User: How can a nanobody grip a mostly helical surface that mixes greasy patches with charged side chains? The target is a Cytophagales nitrogen starvation response protein of the MSMEG_0570 family.

Target: MPETYVHIQWPDGRDETIYSPSSVIRTYFEPGTELNLPDFEQRCATALQHASRRVRETYGYECTAAMAEKHRMAAAIQAIRRTHPGPDESTVRILTIH

Starting nanobody: QVQLVESGGSLVQPGGSLRLSCAASGRTISDLVIGWFRQAPGKEREFVAAIIVRFGITNYADSAKGRFTLSRDNTKNTVYLQMNSLKPDDTAVYYCAAADEDIDDWGAEEYKYWGQGTQVTVSS

Advisor: It has to cover the nonpolar atoms while giving buried polar groups partners to replace water. Here it approaches with CDR2 and CDR3, numbered sequentially along the chain. All structures and outcomes are computed, with each substitution judged by a model's rating of the interface rather than by measurement.

User: What do G56D and E101L do in the first round?

Advisor: Gly56 has no steady contact, while Glu101 hydrogen-bonds to the target's His50 and Tyr28 backbone. Predicted binding is weaker, with no reliable pose. Leucine cannot make those bonds, and aspartate may strain a glycine turn.

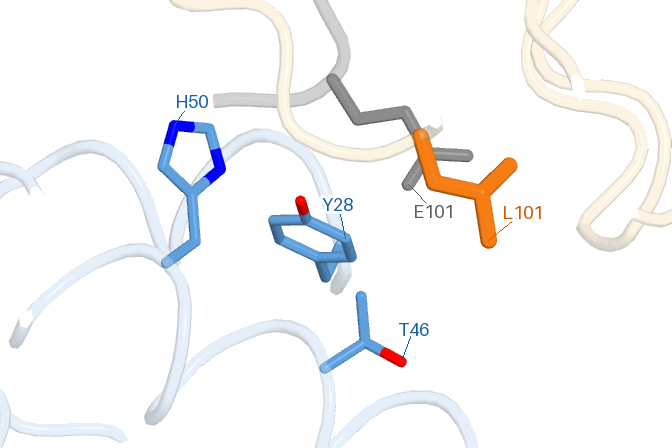
E101L beside target Tyr28, Thr46 and His50, with the old side chain gray, the new orange and the target blue. Here and below, any dashes link polar atoms that lie close in one sampled model; some don't hold up in repeat predictions, and the text doesn't count them.

User: Next, E101I with W106Y?

Advisor: Besides Glu101, this replaces Trp106, which rests against target Thr27. The pair is far inferior by the score and has no dependable placement. Losing Glu101's hydrogen bonds is again a possible cause.

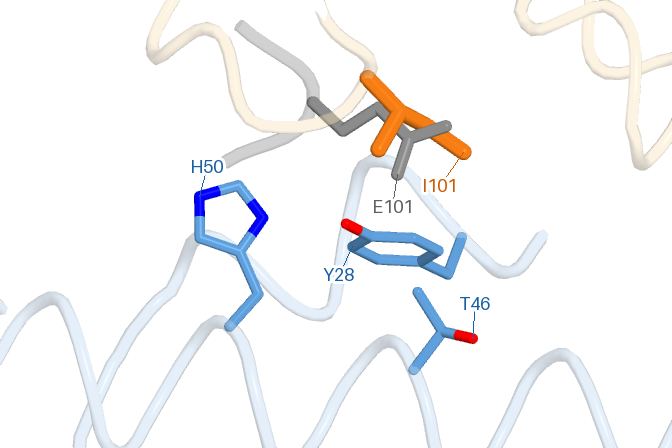
E101I with target Tyr28, Thr46 and His50.

User: And D104E with E110Q?

Advisor: Both acids form salt bridges with target Arg54; Asp104 also touches target Val24 and hydrogen-bonds to Ser23. Predicted binding is stronger, making this the incumbent. Glu104 keeps the bridge and lies against all three residues, while Gln110 makes no lasting contact. The longer acid may fit better, though neither substitution is tested alone.

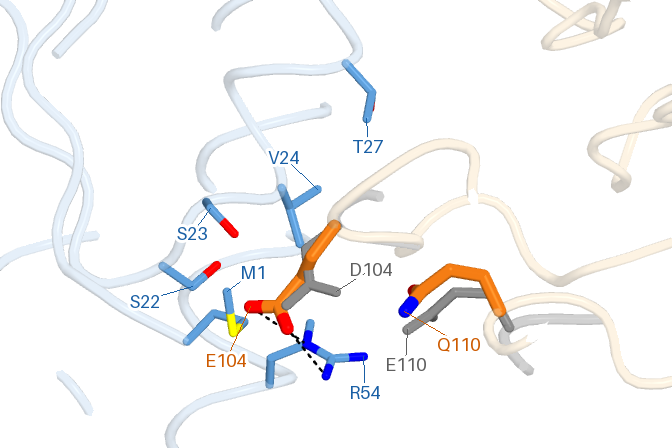
D104E and E110Q with target Met1, Ser22, Ser23, Val24, Thr27 and Arg54.

User: What about I103M and W106I?

Advisor: Ile103 grazes target Val24 and Thr27, and Trp106 covers Thr27. Predicted binding is much weaker than the incumbent's, and the pose is uncertain. Isoleucine may be a poor replacement for a broad ring.

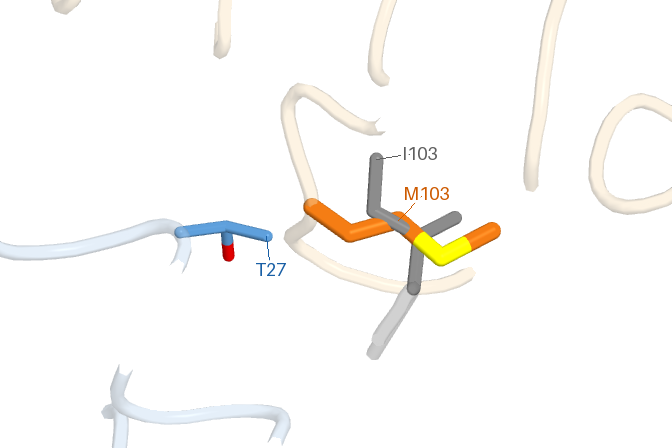
I103M near target Thr27, overlaid on the earlier pose.

User: Suppose G56D comes with E104D?

Advisor: Gly56 has no regular partner, and Glu104 bridges to target Arg54. The variant is far inferior by the score, without a credible pose. G56D has now featured in two losses, suggesting glycine's flexibility matters, though the shortened acid could contribute.

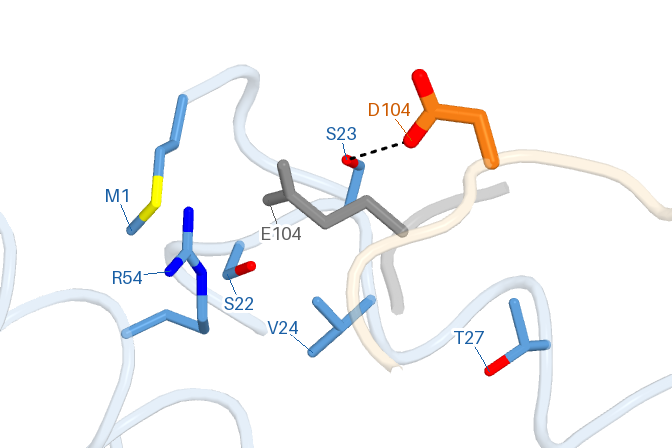
E104D with target Met1, Ser22, Ser23, Val24, Thr27 and Arg54.

User: How about E101Q and E104I?

Advisor: These acids engage target Tyr28 and His50, and target Arg54, respectively. Predicted binding becomes much weaker, and no pose is trustworthy. Removing both charges probably costs too much beside this basic stretch of helix.

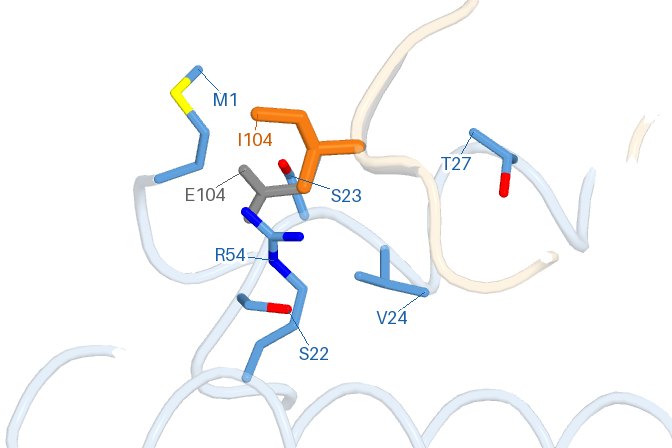
E104I overlaid on the earlier pose, with target Met1, Ser22, Ser23, Val24, Thr27 and Arg54.

User: Then I57V with I103D?

Advisor: Ile57 leans on target Tyr28 and Arg43, while Ile103 only brushes the target. By the score this is far inferior, with placement unresolved. Valine may leave a gap, or aspartate may disturb CDR3.

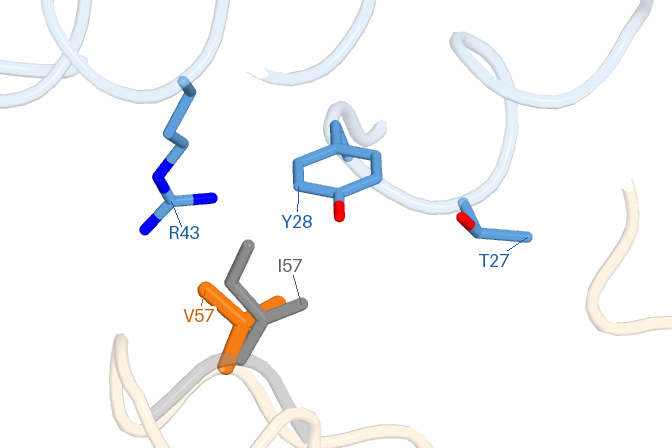
I57V overlaid on the earlier pose, with target Thr27, Tyr28 and Arg43.

User: What follows from D102Q and I103Y?

Advisor: Asp102 touches target His50 and bonds to Arg54, but sits near the like charge of Glu57; Ile103 makes glancing contact. Much weaker binding is predicted, with no convincing pose. The larger side chains might crowd the loop.

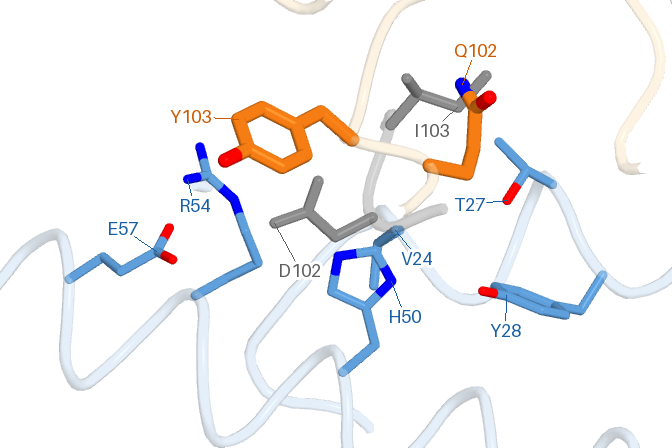
D102Q and I103Y with target Val24, Thr27, Tyr28, His50, Arg54 and Glu57.

User: And F55I with E101G?

Advisor: Phe55 nestles among target Tyr28, Gln42, Arg43 and Thr46, and Glu101 meets Tyr28 and His50. The result is far inferior by the score and cannot be placed reliably. Plausibly, losing both the ring and the polar anchor leaves too little grip.

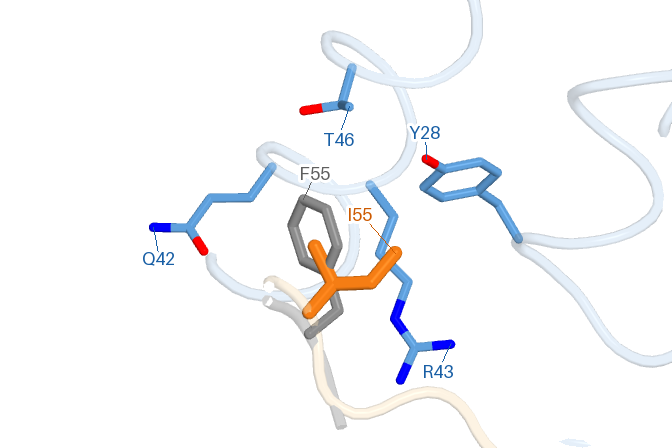
F55I overlaid on the earlier pose, with target Tyr28, Gln42, Arg43 and Thr46.

User: What of I103V and E104Q?

Advisor: Ile103 skims target Val24 and Thr27, while Glu104 pairs with Arg54. Predicted binding is far weaker, and the pose is doubtful. Glutamine keeps glutamate's size without its charge, which points to the salt bridge, although valine may share the blame.

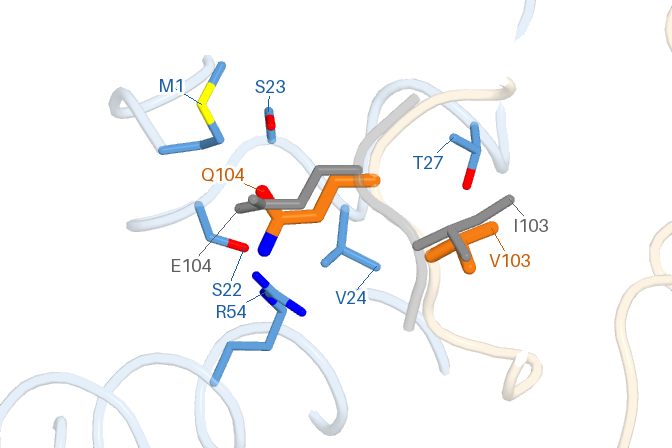
E104Q and I103V overlaid on the earlier pose, with target Met1, Ser22, Ser23, Val24, Thr27 and Arg54.

User: Now I57R with D102V?

Advisor: Ile57 lies against target Tyr28 and Arg43, and Asp102 against His50 and Arg54. This proves far inferior by the score. Arg57 bonds to the target's Thr27 and Phe29 backbone and pairs with Glu30, but approaches the positive Arg43. Val102 touches target His50, Arg53 and Arg54 without a salt bridge. Repulsion and lost packing at 57 may outweigh the new bonds.

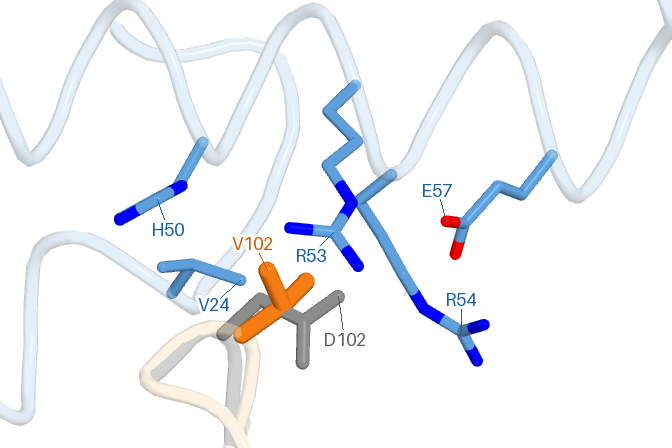
D102V with target Val24, His50, Arg53, Arg54 and Glu57.

User: How do D100E and W106Y fare?

Advisor: Asp100 has no stable contact, and Trp106 sits on target Thr27. Predicted binding is stronger, so both enter the incumbent. Tyr106 still covers Thr27 and Glu100 gains no partner, so the contacts leave the gain unexplained. Tyrosine's acceptance here suggests E101I drove the second round's loss.

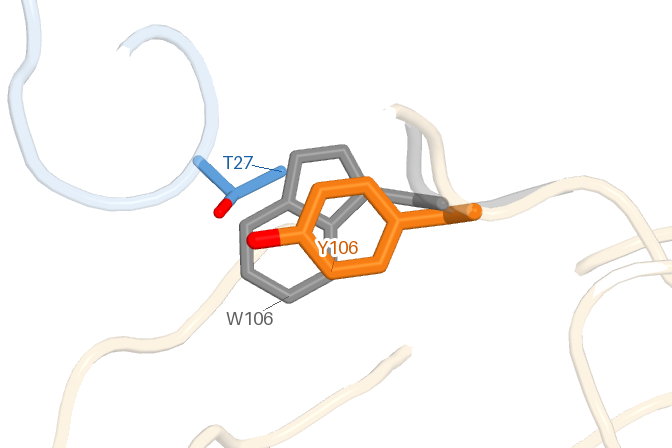
W106Y beside target Thr27.

User: Next, F55Y with Y106S?

Advisor: Phe55 fills its niche by target Tyr28 and Arg43, and Tyr106 covers Thr27. Against the new incumbent, predicted binding is much weaker, with no settled pose. Serine gives up the ring, and the added hydroxyl at 55 may fit badly.

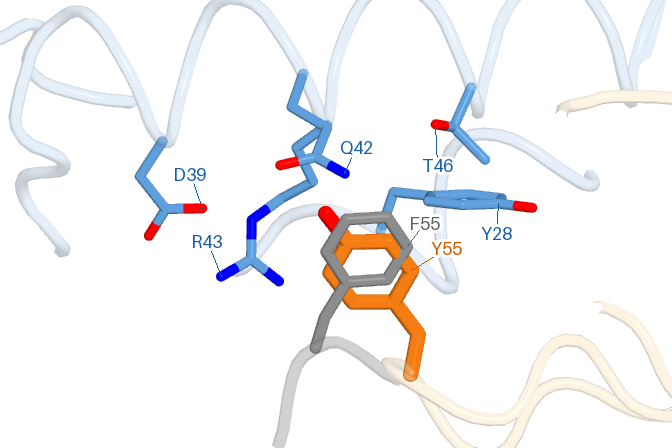
F55Y with target Tyr28, Asp39, Gln42, Arg43 and Thr46.

User: And I52Q with Y106L?

Advisor: Both original residues press on target Thr27. The pair is far inferior by the score, its placement unclear. A polar amide and a nonaromatic leucine probably cover that threonine less well.

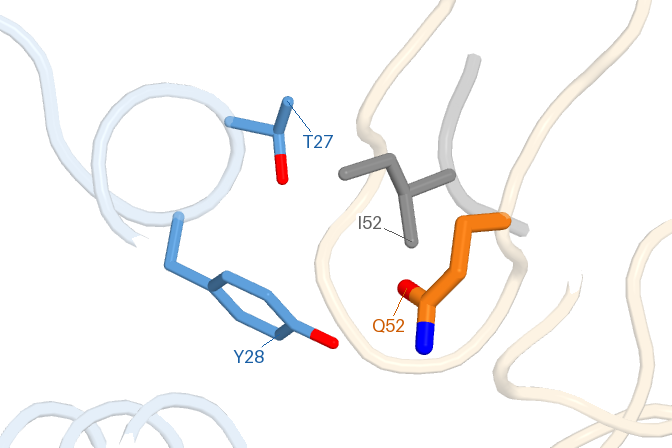
I52Q with target Thr27 and Tyr28.

User: What happens with I57T and I103M?

Advisor: Ile57 contacts target Tyr28 and Arg43; Ile103 scarcely reaches Val24 and Thr27. Far weaker binding is predicted, without a secure pose. Threonine offers less nonpolar surface, but methionine at 103 also appeared in an earlier loss, so the cause stays open.

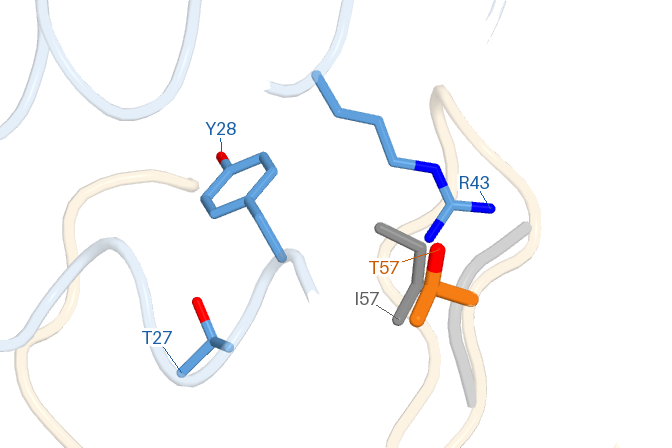
I57T overlaid on the earlier pose, with target Thr27, Tyr28 and Arg43.

User: What about E101D and E104D?

Advisor: Glu101 meets target Tyr28 and His50. Glu104 now bonds to target Met1, Ser22, Ser23 and Arg54. Predicted binding is essentially unchanged, and the incumbent stays. Asp101 bonds to the target's His50 backbone, near Glu57, while Asp104 touches target Ser23 and Arg26 and loses the Arg54 bridge. Charge may therefore matter more than length or any particular bond, which also casts suspicion on G56D in round five.

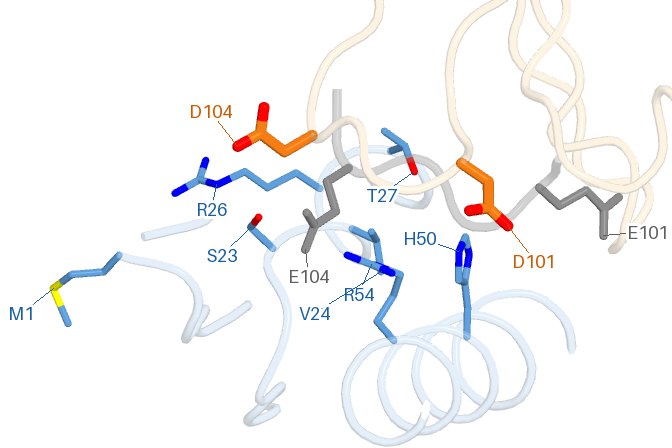
E104D and E101D with target Met1, Ser23, Val24, Arg26, Thr27, His50 and Arg54.

User: And D102G with G107S?

Advisor: Asp102 touches target His50 and bonds to Arg53 and Arg54, close to Glu57; Gly107 has no steady partner. The variant is superior by the score and becomes the incumbent. Gly102 just grazes target Val24, Tyr28 and His50, and Ser107 makes no persistent contact. Glu101's bond moves from target Tyr28's backbone to its side chain, and Glu104 releases Ser22. Relieving repulsion alone seems insufficient, since variants with glutamine or valine at 102 lost ground; glycine's small size or flexibility may help, as might Ser107.

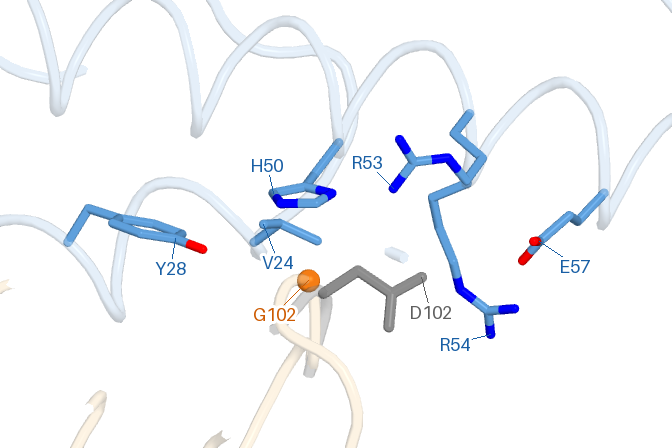
D102G with target Val24, Tyr28, His50, Arg53, Arg54 and Glu57.

User: Which design is best overall, and what does this target want?

Advisor: The last incumbent, carrying D100E, D102G, D104E, W106Y, G107S and E110Q, has a confidently modelled interface and much stronger predicted binding than the start.

Final nanobody: QVQLVESGGSLVQPGGSLRLSCAASGRTISDLVIGWFRQAPGKEREFVAAIIVRFGITNYADSAKGRFTLSRDNTKNTVYLQMNSLKPDDTAVYYCAAAEEGIEDYSAEQYKYWGQGTQVTVSS

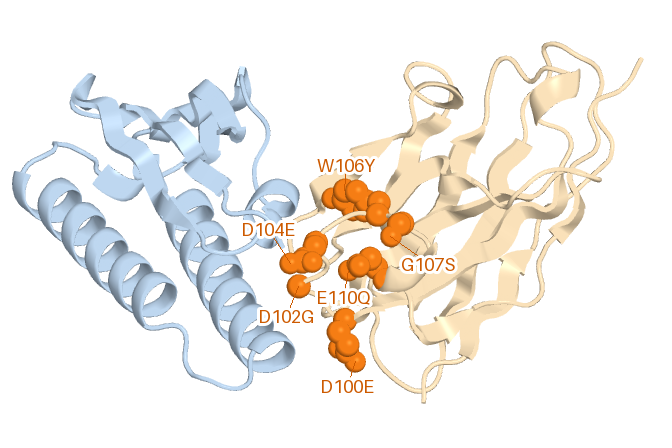
The final complex, with the target pale blue, the binder pale orange and changed side chains as orange spheres.

The predictions favor nonpolar Ile52, Phe55 and Ile57 around target Tyr28, and an aromatic ring at 106 over target Thr27. They favor acids at 101 and 104, where glutamates engage target Tyr28 and His50, and Arg54, respectively. Glycine suits 102 in the final design, and the acid at 110 appears dispensable.

They argue against neutralizing 101 or 104, shrinking or adding polarity to the CDR2 patch, placing a positive charge near target Arg43, and replacing Gly56 or Ile103 despite their slight or absent contacts. Because substitutions always come in pairs, each of these preferences remains an inference.